The target is the transcriptional repressor NrdR from Heyndrickxia coagulans.

Target sequence: MEETPLIVVKKDGNREEFNREKILRGLIKACEKRPVSLDQLEKISMEIEKEIRRQGYTEVSSTLIGEMVMDRLSKVDEVAYVRFASVYRQFKDLNVFLDELKELLNKNA

Starting antibody Fv, with each chain numbered sequentially: VH: EVKLEESGGGLVQPGGSMKLSCVASGINPLLSIFSWVRQSPEKGLEWVAEIKPKLQNYATHYAASVKGRFTISRDDSKSSVYLQMNNLRPEDTGIYYCTTRDFLIRIKTYWGQGTSLTVSS VL: DIVLTQSPASLAVSLGQRATISCRASESLISDDIILLNWFQQRPGQPPKLLIYAASWRKSGVPARFSGSGSGTDFSLNIHPMEEDDTAMYFCQQRLESPMTFGGGTKLEIK

This is the structural model for those sequences.
Amino acid sequence: MEETPLIVVKKDGNREEFNREKILRGLIKACEKRPVSLDQLEKISMEIEKEIRRQGYTEVSSTLIGEMVMDRLSKVDEVAYVRFASVYRQFKDLNVFLDELKELLNKNA
Amino acid sequence: EVKLEESGGGLVQPGGSMKLSCVASGINPLLSIFSWVRQSPEKGLEWVAEIKPKLQNYATHYAASVKGRFTISRDDSKSSVYLQMNNLRPEDTGIYYCTTRDFLIRIKTYWGQGTSLTVSS
Amino acid sequence: DIVLTQSPASLAVSLGQRATISCRASESLISDDIILLNWFQQRPGQPPKLLIYAASWRKSGVPARFSGSGSGTDFSLNIHPMEEDDTAMYFCQQRLESPMTFGGGTKLEIK
Repeated sequence: MEETPLIVVKKDGNREEFNREKILRGLIKACEKRPVSLDQLEKISMEIEKEIRRQGYTEVSSTLIGEMVMDRLSKVDEVAYVRFASVYRQFKDLNVFLDELKELLNKNA
Repeated sequence: EVKLEESGGGLVQPGGSMKLSCVASGINPLLSIFSWVRQSPEKGLEWVAEIKPKLQNYATHYAASVKGRFTISRDDSKSSVYLQMNNLRPEDTGIYYCTTRDFLIRIKTYWGQGTSLTVSS
Repeated sequence: DIVLTQSPASLAVSLGQRATISCRASESLISDDIILLNWFQQRPGQPPKLLIYAASWRKSGVPARFSGSGSGTDFSLNIHPMEEDDTAMYFCQQRLESPMTFGGGTKLEIK
């Protein structure tokens, strides 16, 4: 299978080659101690790569990749999703939401 | 799969009231923002109201054209969203869609099938 | 509120030809290096269906004959080649800020 070269444009303007393994490592970190299998996370990373490559573009912003990851995680595990979102800090200060989620985790855990 | 199903539309006289309902499935309401969007031939798609999830204190916002007449509410235990519409006017006529989005995810919005409202003498 | 000005209001295109629909925003839709402009297709009697997100990214299952372009404030949806099933209303939508707002719509038909 032949793959078109794909560049990720970071928030600071730096550029790097697309690497699905980096997405997978971020997913694993977000799902630490969550009931989400490695197989699920590998599938998510592969589906995100497929969606990006089907477009045929040579560049993608890291912010858009983050949105794709959050979209997939939100359907799998809400805690992992919020953890991932808090790392990227692209929306808002999540401190209030994290306090509320700590209460939810204590009740549901 | 996210599904939204609206109900409660119909024919009503000017000055009357109507309550729309929307049942959502395939989403966690703790993270979801719900909105009502209406569509008419004259104005196309027009956002009407939104209600934030519990974590954002169920904050509500309204379009200027409906503020004071419409009330959006939600019941997370029933996965339901409501739009109470009072003092209806002919210009409120249209198809009303329930929509949902996540409060952090900006690239997707989900739509219901719509329910029709006609305000006519 | 962000105003989206869509043109034309109505467009008739022969089978196999190119349809171009424009959307202009009252302010830039760029946030965090993504463009928060979507395109929706609405067939008669159906709710709007997402075609393009982030100005130019096709949703899964959307054929490559649909393409979006533009940045900042000026955007286009292109359909080429035009097919019979593409007869519909088309809307742009911004997600940069609440409330989300929509273009006035473009009715696209076969000539």

Every structure and binding outcome here is a computed prediction, and none has been measured.

Q: Would heavy D102Y, R106F and I107T with light S56Y leave binding unaffected?

A: No, predicted binding drops, and the starting design stays. In CDR-H3, heavy F106 gives up the salt bridge to target E67, and heavy Y102 still touches target Y81 but loses the hydrogen bond to it. Heavy T107 adds hydrogen bonds to target E67, apparently too little to compensate.

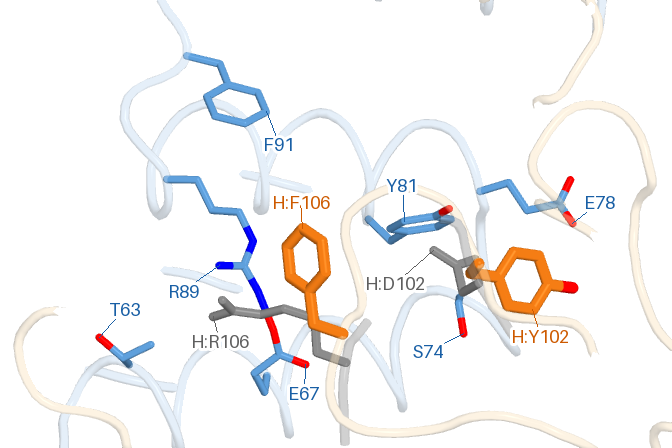
Heavy R106F and D102Y near target E67, Y81 and R89, with old side chains gray, new ones orange and target residues blue. Each close-up shows one of several predicted models, with close polar atoms joined by dashes; the discussion ignores those that don't recur across predictions.

Q: How should a design with heavy Q56E, D102H and K108S rank against the starting one?

A: Far below it in predicted binding, so it is set aside. Heavy S108 keeps only a hydrogen bond to target D71, where lysine packed and formed a salt bridge. Heavy H102 shifts from target Y81 to S74, and heavy position 56 has no lasting contact either way. The loss cannot be pinned on one mutation.

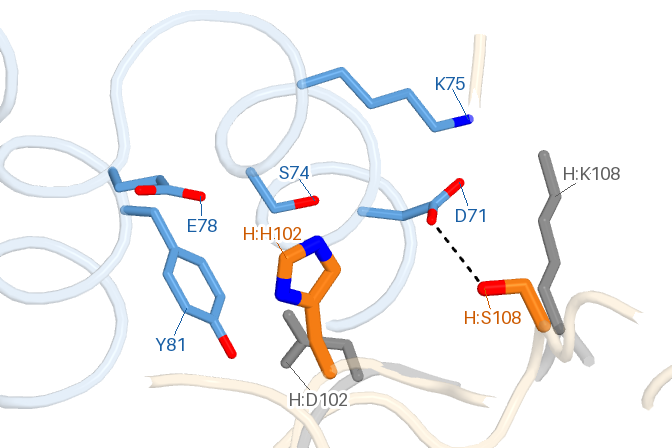
Heavy D102H and K108S near target D71, S74 and Y81.

Q: Does heavy D102K make this a better binder?

A: Yes, the prediction says it does, and this becomes the best design so far. The aspartate bonded to target Y81, whereas the lysine packs against target S74 and hydrogen bonds to both its side chain and backbone. Heavy F103 also gains a backbone hydrogen bond to target Y81. A long, positive side chain may suit a surface carrying the acidic target residues D71 and E78.

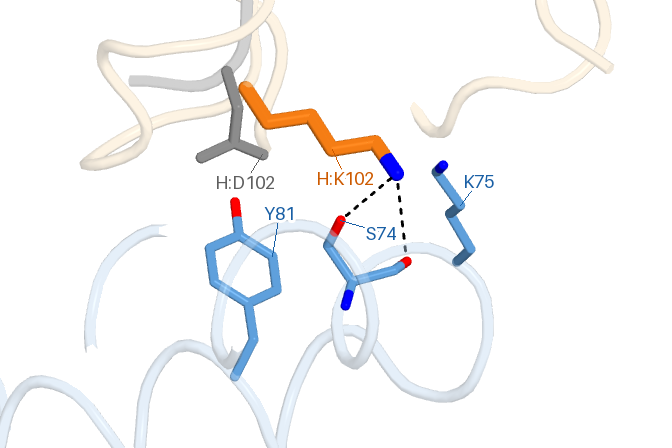
Heavy D102K with target S74, K75 and Y81.

Q: Would heavy F103W and K108R with light R58K leave binding unaffected?

A: No, predicted binding rises, and all three carry forward. Heavy W103 keeps the contacts with target Y81, L94 and F97, perhaps covering them better with its larger ring. Heavy R108 retains the salt bridge to target D71 without crowding target K75. In CDR-L2, light K58 bonds through the backbone to target R54 and Q55, and no longer brings its charge close to R54. Which mutation helps most is unresolved.

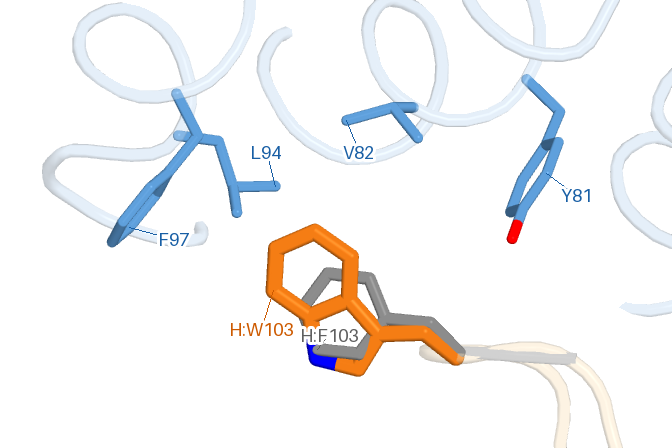
Heavy F103W with target Y81, V82, L94 and F97.

Q: How should heavy K54R and L55N with light Y53F and S56G rank against the best design so far?

A: Below it in predicted binding, so none is kept. Light F53, in the framework, lacks the hydroxyl that bonded to target E51 and also loses touch with target M68. Light G56 no longer packs against target Y57. In CDR-H2, heavy R54 gains a salt bridge to target E100, but polar heavy N55 trades packing on target E100 and L101 for F97.

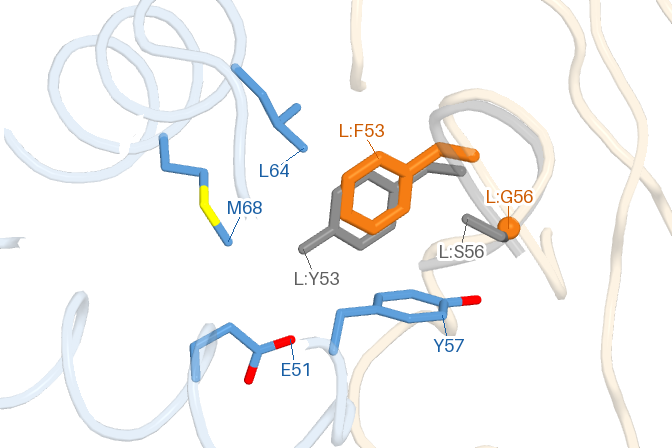
Light Y53F and S56G near target E51, Y57, L64 and M68.

Q: Do heavy L31Y, R108W and Y110F with light S56T make a better binder?

A: No, a worse one by prediction, and they are dropped. In CDR-H1, heavy Y31 reaches target V82 but loses target L101. Heavy W108 rests against target D71 with no charge to pair with it. Heavy F110 gives up only faint contacts, and light T56 behaves like the serine, so the first two mutations are likelier causes.

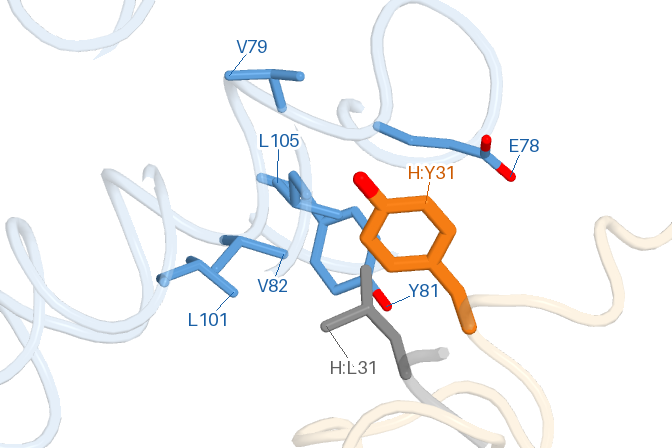
Heavy L31Y near target E78, Y81, V82 and L101.

Q: Would heavy W103F and R108T with light K58R and E97K leave binding unaffected?

A: Yes, predicted binding is essentially unchanged, and the best design so far stands. Heavy F103 holds the same contacts as tryptophan, while heavy T108 replaces the salt bridge to target D71 with a hydrogen bond. Light R58 again sits near the like charge of target R54, though light K59 and V62 gain backbone bonds to that residue. Light K97 makes no stable contact. The salt bridge seems dispensable here, unless the new contacts mask its loss.

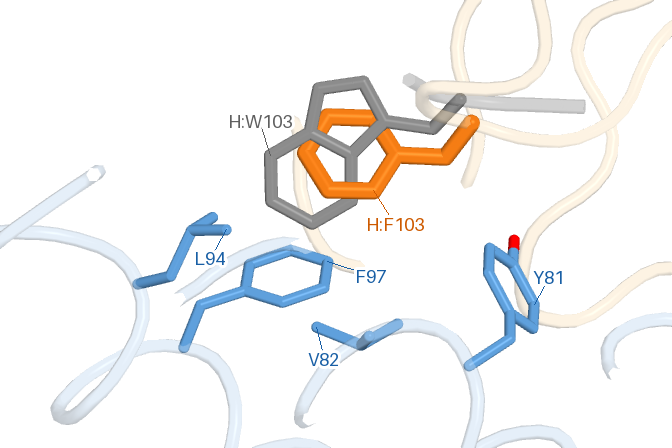
Heavy W103F with target Y81, V82, L94 and F97.

Q: How should heavy W103R with light Y53F, W57Y and K58Y rank against the best design so far?

A: Lower in predicted binding, so they are discarded. Heavy R103 forms salt bridges with target D93 and E100 but abandons target Y81, L94 and F97. The smaller light Y57 loses target I52 and M68, and light F53 again loses target E51 and M68. Light Y58 adds packing on target R54 and Q55. The new contacts probably cannot replace the lost hydrophobic burial.

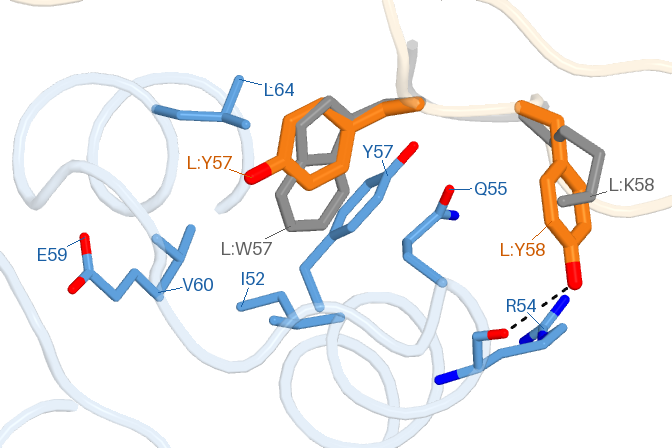
Light W57Y and K58Y near target I52, R54, Q55 and Y57.

Q: Do heavy L55I, R101Y and R106K with light K59S make a better binder?

A: Yes, they are predicted to, and all four carry forward. Heavy I55 packs on target F97 and L101 instead of E100 and L101, a more hydrophobic pairing. Heavy K106 loses the salt bridge to target E67 but keeps the backbone bond and escapes the like charge of target R89. Light S59 gains a backbone bond to target R54, while heavy Y101 has no lasting contact. Heavy K102 now swaps its bonds to target S74 for a salt bridge with E78. No single mutation can take the credit.

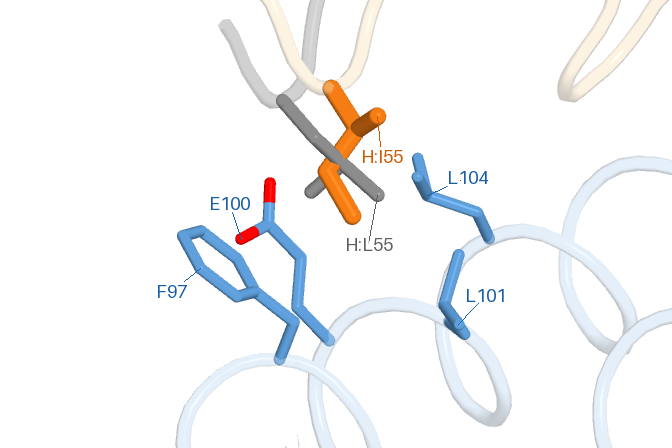
Heavy L55I with target F97, E100, L101 and L104.

Q: Would heavy I55L, K102D and T109P leave binding unaffected?

A: No, predicted binding falls sharply, and they are not kept. Heavy D102 regains its hydrogen bond to target Y81 but loses the salt bridge to target E78, consistent with the earlier preference for lysine. Heavy L55 trades target L101 for E100. Heavy P109 makes no stable contact, though proline could distort the loop.

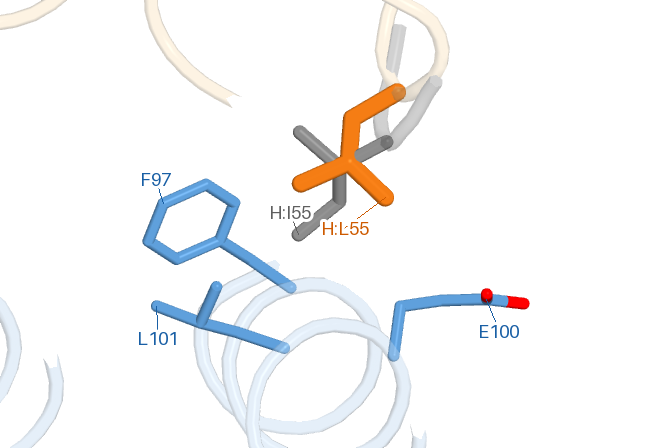
Heavy I55L with target F97, E100 and L101.

Q: How should heavy N28I, W103F and L104F rank against the best design so far?

A: Below it in predicted binding, so nothing changes. Heavy I28 touches target E78 as asparagine did. Heavy F104 moves from target F91 and L94 to A85 and F97, while heavy F103 loses its packing on target V82, L94 and F97. Phenylalanine packed well at heavy 103 earlier, so its bulkier neighbour may be displacing it.

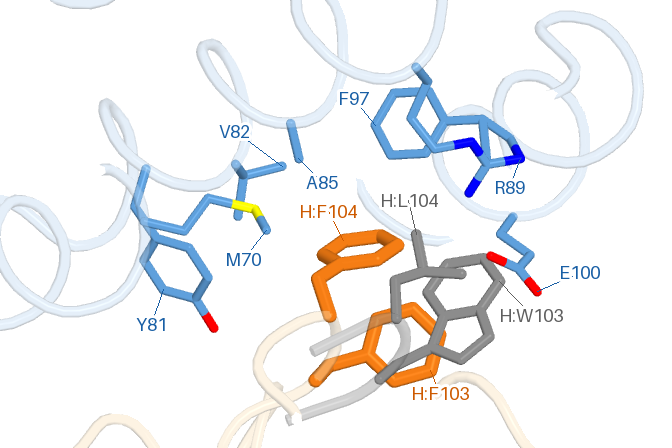
Heavy L104F and W103F near target Y81, V82, A85 and F97.

Q: Do heavy L31F, I55V, L104F and I105R make a better binder?

A: No, a much worse one is predicted, and it is set aside. No reliable bound arrangement emerges, so new contacts cannot explain the result. All four original residues made hydrophobic contacts. Putting a charge where heavy I105 lay against target M70, D71 and Y81 is one plausible cause.

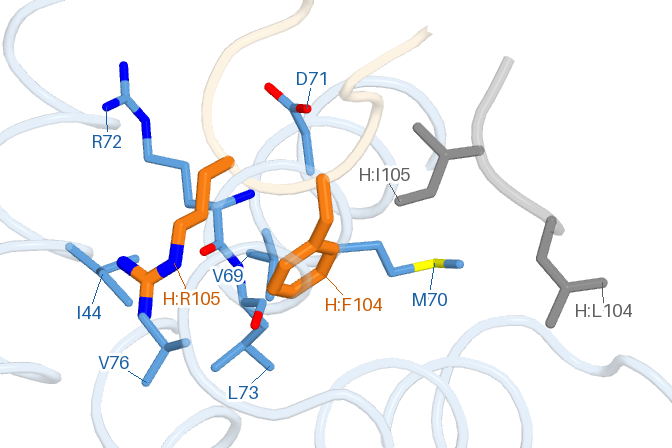
Heavy I105R and L104F overlaid on the earlier design's pose, near target M70, D71 and R72.

Q: Would heavy I55M, K102L, I107K and R108Y leave binding unaffected?

A: No, predicted binding drops steeply, and none carries forward. Heavy L102 and Y108 lose the salt bridges to target E78 and D71. Heavy K107 stops packing on target E67 and M68 and approaches the positive target R72. Heavy M55 keeps the isoleucine's contacts, so the charge changes look more responsible.

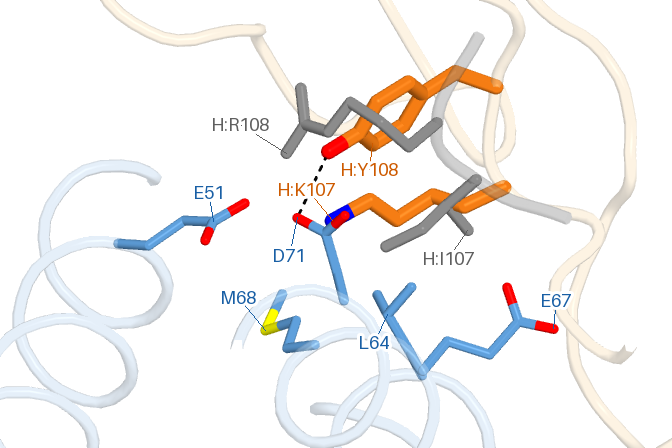
Heavy I107K and R108Y near target E67, M68 and D71.

Q: How should heavy N28M rank against the best design so far?

A: Level with it in predicted binding, so asparagine stays. Both side chains rest against target E78, suggesting a tolerant position, although heavy W103 loses touch with target F97.

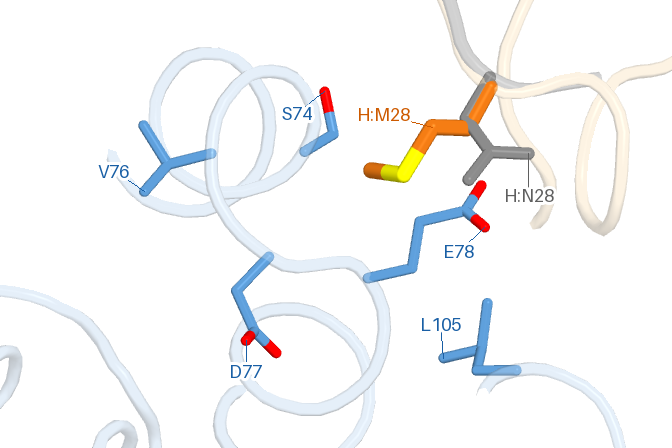
Heavy N28M near target D77, E78 and L105.

The best design overall carries heavy L55I, R101Y, D102K, F103W, R106K and K108R with light R58K and K59S. It is predicted to bind far better than the start, with a confidently modelled interface.

Final sequence: VH: EVKLEESGGGLVQPGGSMKLSCVASGINPLLSIFSWVRQSPEKGLEWVAEIKPKIQNYATHYAASVKGRFTISRDDSKSSVYLQMNNLRPEDTGIYYCTTYKWLIKIRTYWGQGTSLTVSS VL: DIVLTQSPASLAVSLGQRATISCRASESLISDDIILLNWFQQRPGQPPKLLIYAASWKSSGVPARFSGSGSGTDFSLNIHPMEEDDTAMYFCQQRLESPMTFGGGTKLEIK

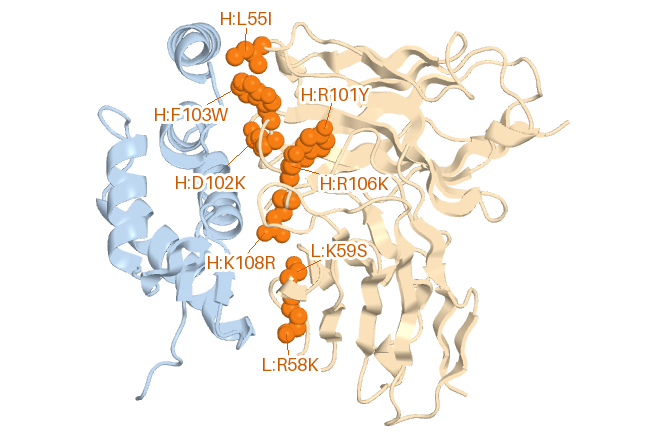
The final complex, with the target pale blue, the binder pale orange and side chains that differ from the start as orange spheres.

The predictions favor hydrophobic coverage of two target regions. Around target M70, Y81, F91, L94, F97 and L101, they favor an aromatic ring at heavy 103 and aliphatic side chains at heavy 31, 55, 104 and 105. Around target I52, L64 and M68, they favor light W57, heavy I107 and light Y53, whose hydroxyl reaches target E51.

Lysine at heavy 102, near target S74 and E78, is the one gain shown in isolation. Heavy 108 pairs with target D71, though threonine can serve in place of arginine, and heavy 28 appears tolerant. Backbone bonds from heavy 106 and 107 and light 56, 58 and 59 support the interface.

The predictions disfavor aspartate at heavy 102. With less certainty, because these mutations came in groups, they also argue against charges at heavy 103, 105 and 107, aromatic rings at heavy 31 and 104, and smaller side chains at light 53 and 57.